A valine at the start of a helix, just beyond a glycine-rich loop, lies at the centre of this site on cytidylate kinase from Syntrophus. The binder is a nanobody. All structures and effects on binding described here are computed predictions, not laboratory measurements.

Target sequence: MKKETRSLDQLVSAQLARWHTRQAAQKKMEEEKPKPCMTISIDPGSGGVEIAKRLASLLGMDLLGSEIIQRIAESSEKSEEAVKSLDEKETSKLNSWLSSLFATQHLTPDEYLRHLTRVVGAIGKYGNAMLLGRGAQYILPRETTFRTRIIAPLDMRIEKAEKARNQSRKDAEDFVLKMEYDRRSFVEQYFHRDVTNPLDYDLVLNTENLSIDAAVATLETAFKAKFKGM

Starting nanobody: QVQLVESGGGSVQAGGSLRLSCAASGYIDDFFAIAWFRQAPGKGDERVAVIESFFFEINYADSVKGRFTISQDNAKNTVYLQMNSLKPEDTALYYCASTFFLGATGEYDNWGQGTQVTVSS

The predicted pose of the binder on its target:
Amino acid sequence: MKKETRSLDQLVSAQLARWHTRQAAQKKMEEEKPKPCMTISIDPGSGGVEIAKRLASLLGMDLLGSEIIQRIAESSEKSEEAVKSLDEKETSKLNSWLSSLFATQHLTPDEYLRHLTRVVGAIGKYGNAMLLGRGAQYILPRETTFRTRIIAPLDMRIEKAEKARNQSRKDAEDFVLKMEYDRRSFVEQYFHRDVTNPLDYDLVLNTENLSIDAAVATLETAFKAKFKGM
Amino acid sequence: QVQLVESGGGSVQAGGSLRLSCAASGYIDDFFAIAWFRQAPGKGDERVAVIESFFFEINYADSVKGRFTISQDNAKNTVYLQMNSLKPEDTALYYCASTFFLGATGEYDNWGQGTQVTVSS
């Protein structure tokens, strides 16, 4: 716990410094809005993590994995630190957006969910970020966010788990199905959505017959096409 | 603080095999990723294999694809690197590293001290 807390402090501080610098540069130019974000929902075993890493590097985006988002959102202190770099105007816009989100989506009051939506919303105000999981596609504004889901056939994903975890086929299958259930349950519990609904995404990419390079090139092109002129 | 301890290095003739182990003091399911790196004399670090636990993704450097296999055993809290068809070019200090987070810079939080692999012609 002590080591993990220090890691969160270090990561939060470094990320806040990056966002503060970016916001200062944007204000100096007076004409720039924050660069758009991307959300990626990754089916385990689909290759989506490597795709996300390469794409974020190629686009020069901050990559925020589901684990870091979760760890920040679980701490009231870190959640508030994540938003401190926003000025009064942007904080007011964030609070207004979140109020509207909870009202229109009928979200249940919950301390974790409030922290999660504030953290993700703040990341959206800082911009130029790629967020993996945690329902970020349901929090960020659709107009400035590219929403992606990366999938692959279940048998293929079970085989990868079997090899990676050195398990029997049966145990690997049980593990993959449990992971899928837990992910679906999280999204349903907090956002009242089916994470597999293709209408929640701008693009759903099946990696069964695509190389990582082809997947990255496809997503780069689609992202740039959506935000052409931005 | 998580400790990573490598073992299984040694000397082997070209074409031989070795299996390296990376034992963790914490639960390996708590890591976002565990990777094997190597540093050959006069060269920089190379990530040869990585296993991502939350999404069970595995990736290899092109130089080792088809010859090396990374795997994990949660019951033993250990990650393995099976190295087959070894070449003299594989001679290096091999070490494992782990991270709790997927970050923009791809840094690793914990590093082992390494185990030497020497492949003779």

Residues are numbered sequentially along each chain, not by an antibody scheme. In the starting design, binder F32 in CDR1 and E52, F55 and E57 in CDR2 surround that valine, target V49. In CDR3, F101 rests on target L8, L11 and I68. Each variant is made from and compared with the best design so far, called the reference.

Bearing the A104->E replacement in CDR3, the binder is predicted to bind with about unchanged strength. The alanine lies against target D62 and shares a backbone hydrogen bond with L63. Glutamate exchanges these for a salt bridge to target R18, apparently an even trade, and is not kept.

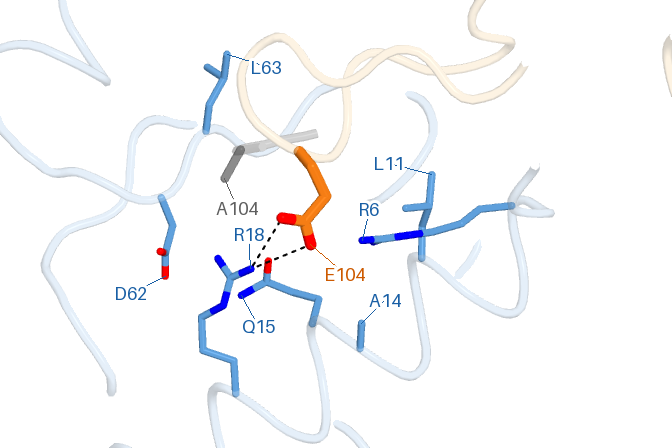
Binder A104->E near target R18, D62 and L63, with the old side chain gray, the new one orange and target residues blue. The close-ups each come from a single predicted structure, whose polar contacts are dashed; only those that persist from model to model count as bonds in the text.

Predicted binding after L102->F in CDR3 is reduced. Leucine sits among target K53, L63 and L132, its backbone hydrogen-bonded to G65. The variant cannot be placed reliably, perhaps because a rigid ring fits this space poorly, and the reference stands.

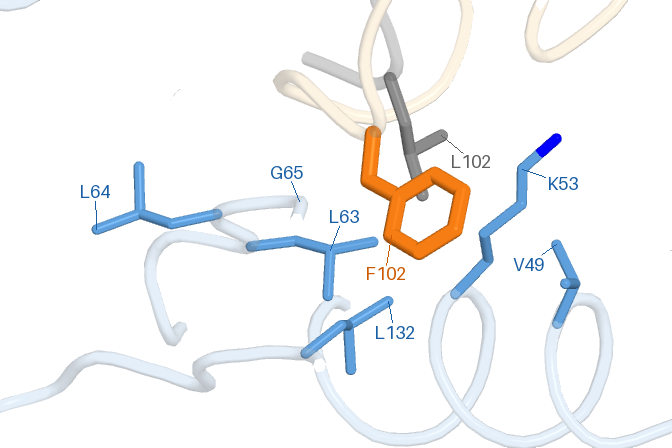
Binder L102->F beside target K53, L63, G65 and L132.

The F32->Y + E52->G variant is modelled as an affinity-reducing change and is set aside. Both original side chains touch target V49, and no dependable structure emerges for their replacements. Glycine may loosen CDR2, or the added hydroxyl may sit badly near the valine, but the effects cannot be separated.

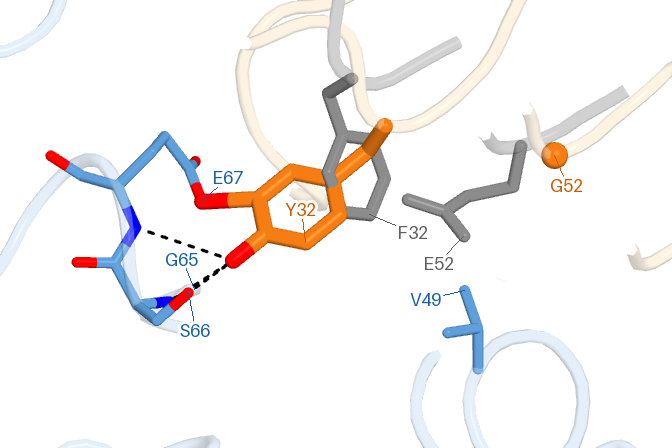
Binder F32->Y + E52->G with target V49, S66 and E67.

With G106->D in CDR3, the binder is expected to bind more strongly. Glycine has no stable contact, whereas aspartate forms a salt bridge with target K53. That lysine lies close to binder R47, so the new negative charge may also ease their repulsion. Binder L102 gains contact with target V49, and binder D109 with target L11, although the backbone bonds to target G65 and L63 are lost. This variant becomes the reference.

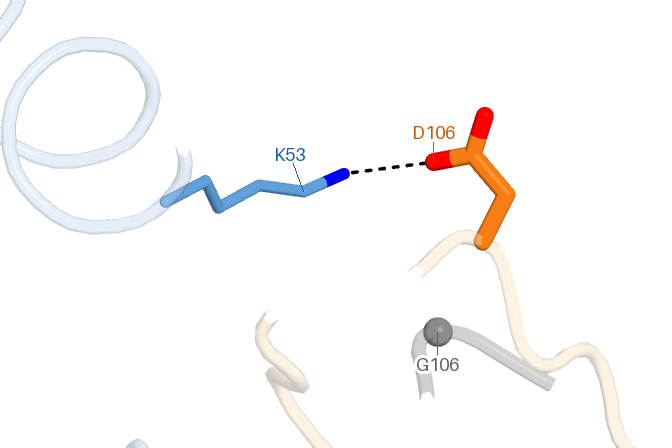
Binder G106->D and target K53.

Computed binding after F55->I + F56->N in CDR2 is greatly reduced. In the reference, binder F55 covers target I42, P44 and V49, while binder F56 occupies a largely nonpolar pocket that includes target A161, F175, V176 and M179. The variant's placement is uncertain. Removing both rings and offering the pocket a polar amide probably sacrifices much hydrophobic burial, and the pair is dropped.

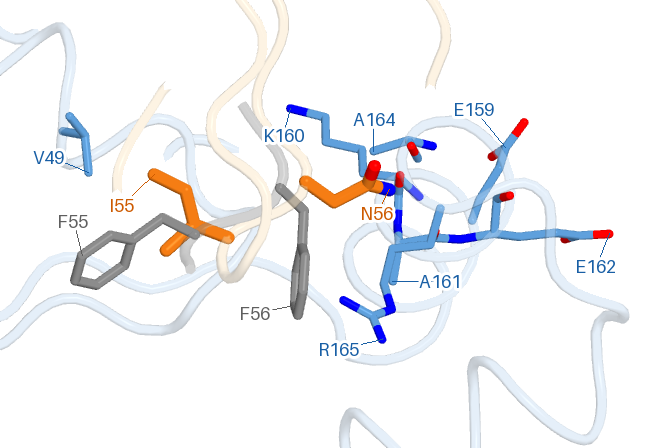
Binder F55->I + F56->N laid onto the reference pose, near target V49, K160, A161 and R165.

In the modelled complex, E57->L + D109->Q is a strongly affinity-reducing change and is not adopted. Binder E57 accepts hydrogen bonds from the target backbone at G47, G48, V49 and E50, where the loop enters the helix. Such a cluster of amides suits an anion, and leucine cannot satisfy it. Binder D109 contacts target L11 and the backbone of R6, however, so either replacement could contribute, and the variant yields no trustworthy structure.

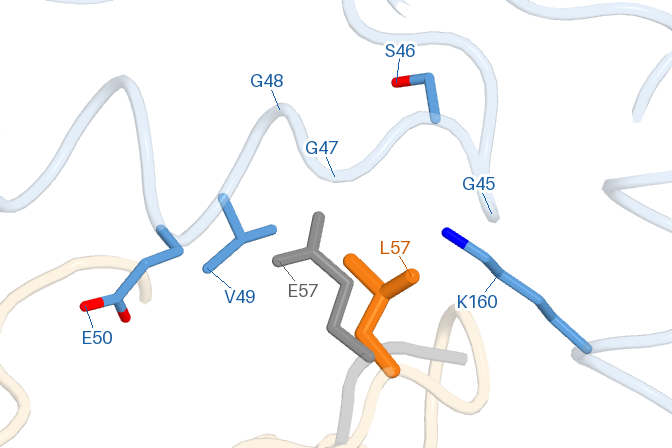
Binder E57->L laid onto the reference pose, beside target G47, G48, V49 and E50.

Carrying F55->I + D106->T, the binder is predicted to bind far less strongly. Isoleucine still reaches target V49 but loses I42, P44 and the backbone bond to G45. Threonine only grazes target K53, so the salt bridge disappears. Both losses plausibly matter, and the reference is retained.

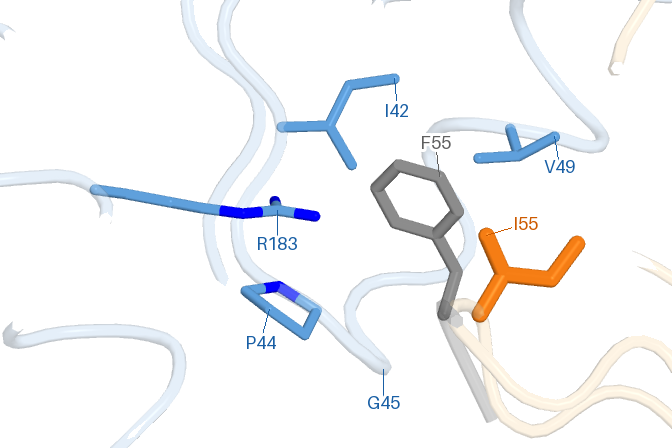
Binder F55->I with target I42, P44, G45 and V49.

Expected binding after L102->M + A104->Y is reduced. Methionine keeps leucine's contacts with target V49, K53, L63 and L132, and tyrosine hydrogen-bonds to target R18 where alanine had only marginal contacts. These local changes do not explain the decline, although binder F54 and D109 lose their packing against target E67 and L11, respectively. Neither replacement is kept.

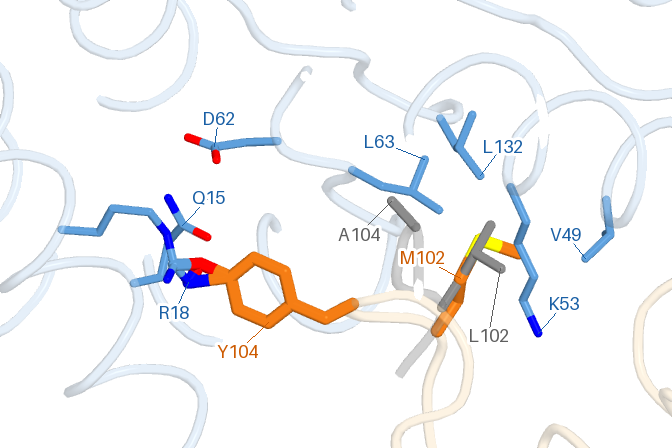
Binder L102->M + A104->Y near target R18, K53, L63 and L132.

The F100->D + L102->R variant in CDR3 is computed to be roughly affinity-neutral. Aspartate gives up the phenylalanine's contact with target L8, and arginine leaves the leucine's pocket to skim target G65 through I68. New contacts elsewhere, including binder I58 with target K163 and binder E107 with target L11, may compensate, but others are lost and the balance is unclear. The reference does not change.

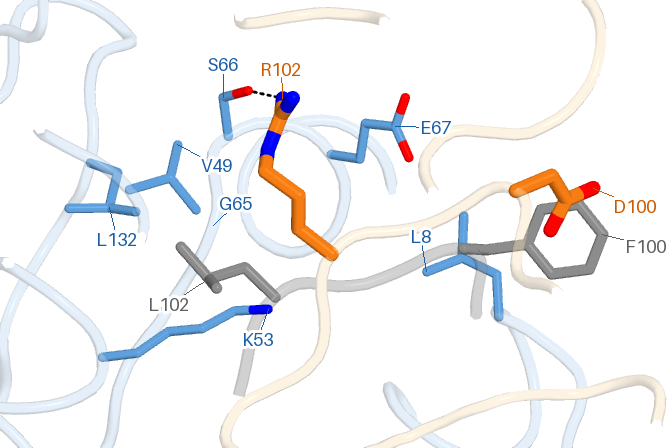
Binder F100->D + L102->R with target L8, K53, G65 and E67.

Bearing E57->H, the binder is expected to bind much less strongly, and the complex has no well-defined arrangement. This single replacement isolates the glutamate's role. Histidine is bulkier and mostly neutral, so it probably cannot reproduce the carboxylate's hydrogen bonds to the target backbone from G47 to E50. Glutamate stays.

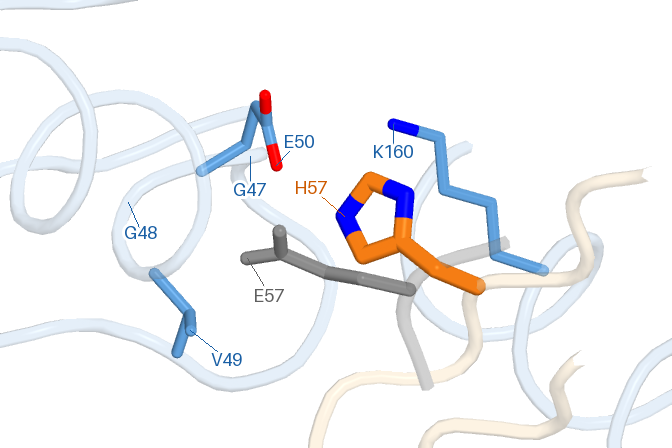
Binder E57->H beside target G47, G48, V49 and E50.

Predicted binding after I51->F + E57->F in CDR2 is sharply reduced, and the variant, whose position is unresolved, is discarded. Binder I51 normally rests on target A164, and its share of the effect is unknown. Like leucine and histidine, phenylalanine at binder position 57 brings no negative charge to the target's backbone amides, which suggests a common cause.

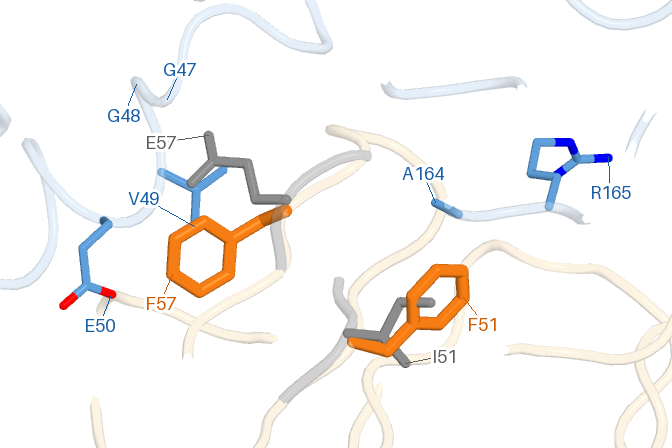
Binder I51->F + E57->F laid onto the reference pose, near target G47, V49, E50 and A164.

For the modelled complex, E52->Y + F55->Y is an affinity-enhancing change. Binder Y52 keeps the contact with target V49, extends across E50 and K53, and hydrogen-bonds to E50. It also removes a negative charge from the vicinity of that glutamate. Binder Y55 preserves the phenylalanine's contacts, and binder G103 gains a backbone hydrogen bond with target K53. The new contacts point toward position 52, but neither replacement is tested alone. Both enter the reference.

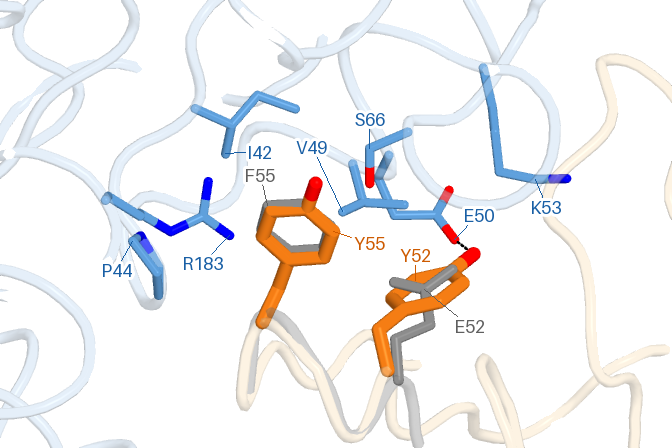
Binder E52->Y + F55->Y among target I42, P44, V49, E50 and K53.

With L102->F + A104->M, the binder is computed to bind less strongly. Phenylalanine abandons leucine's seat among target V49, K53, L63, G65 and L132 and merely brushes Q15, L63 and I68. Methionine reaches target D62, but the bond from binder G103 to target K53 is lost. The result agrees with the earlier sign that a ring fits poorly at position 102, and the pair is not retained.

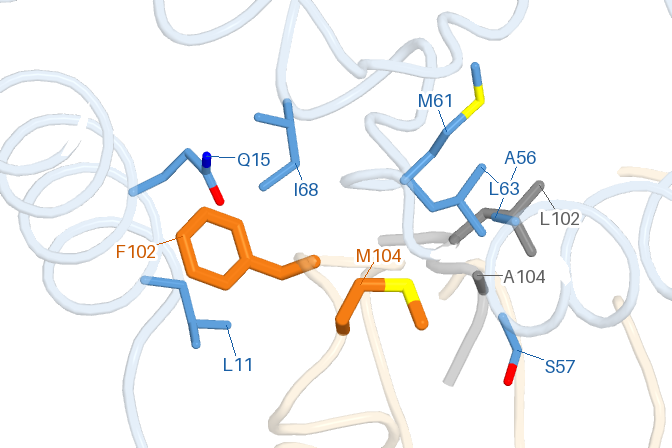
Binder L102->F + A104->M, with the reference laid onto the new pose, near target Q15, L63 and I68.

Modelled binding after I58->T + G103->T is improved. In CDR2, threonine makes only slight contact with target A164, against which isoleucine packs. In CDR3, threonine lightly touches target K53 and L63, without the glycine's backbone hydrogen bond. The contacts do not account for the gain, and both replacements are carried forward together.

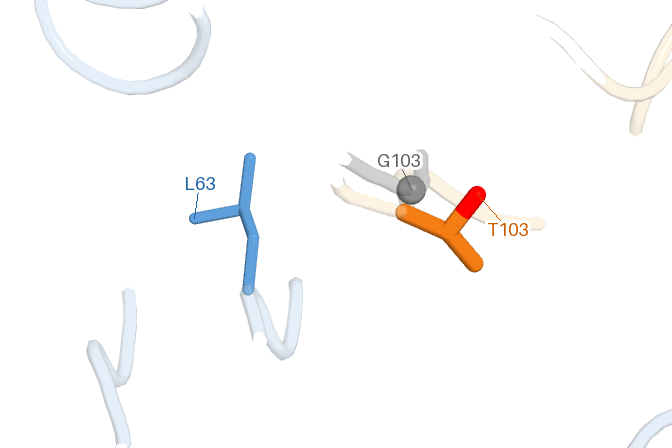
Binder G103->T next to target L63.

The F56->L + T103->Q variant is predicted to be about affinity-neutral and does not displace the reference. Leucine retains target P44, A161, F175 and M179 while losing G45 and V176, and glutamine makes only glancing contacts. Binder F54 and Y55 gain contacts with target R183, though Y55 loses target P44. A smaller hydrophobic side chain thus seems tolerable at position 56, at least in this pairing.

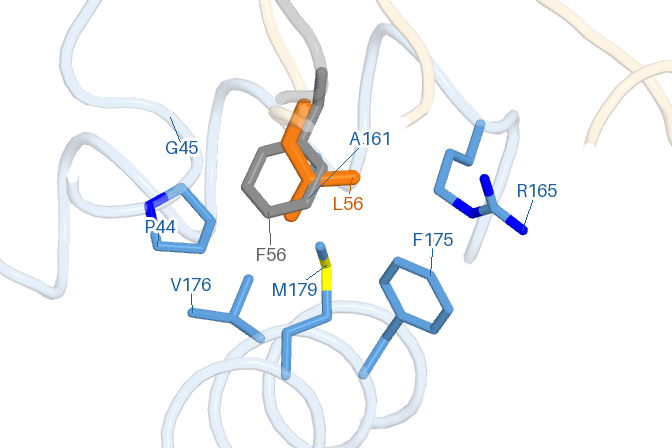
Binder F56->L with target P44, A161, F175, V176 and M179.

The best design overall carries E52->Y + F55->Y + I58->T + G103->T + G106->D. It is predicted to bind far better than the starting nanobody, and its interface is modelled with confidence.

Final nanobody: QVQLVESGGGSVQAGGSLRLSCAASGYIDDFFAIAWFRQAPGKGDERVAVIYSFYFETNYADSVKGRFTISQDNAKNTVYLQMNSLKPEDTALYYCASTFFLTATDEYDNWGQGTQVTVSS

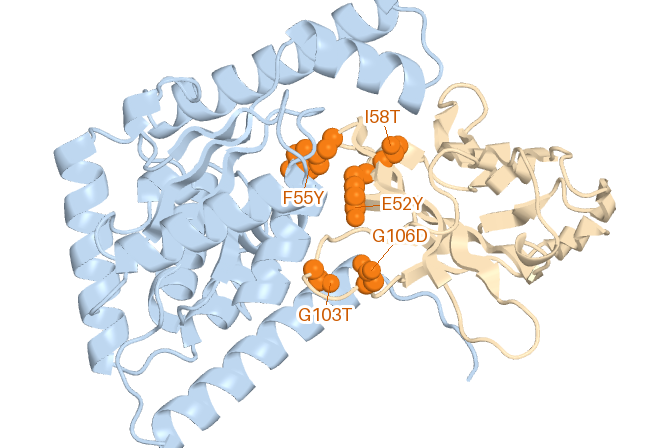
The whole final complex, with the target pale blue, the binder pale orange and side chains that differ from the start as orange spheres.

The predictions favor a binder whose CDR2 closes around target V49 and the glycine-rich loop. This calls for glutamate at binder position 57 to meet the backbone amides, an aromatic ring at 55 against target I42 and P44, and a hydrophobic side chain at 56 for the pocket lined by target F175 and M179. Tyrosines at binder positions 52 and 55 are favored as a pair, as are threonines at 58 and 103, the latter for no evident structural reason. In CDR3, the predictions favor aspartate at 106 opposite target K53. Leucine suits binder position 102, although arginine is tolerated alongside F100->D, and no variant with a larger residue at 104 brings a gain. The changes to avoid are phenylalanine at 102, the F32->Y + E52->G pair and, above all, removal of the carboxylate at 57 or combinations that put isoleucine at 55.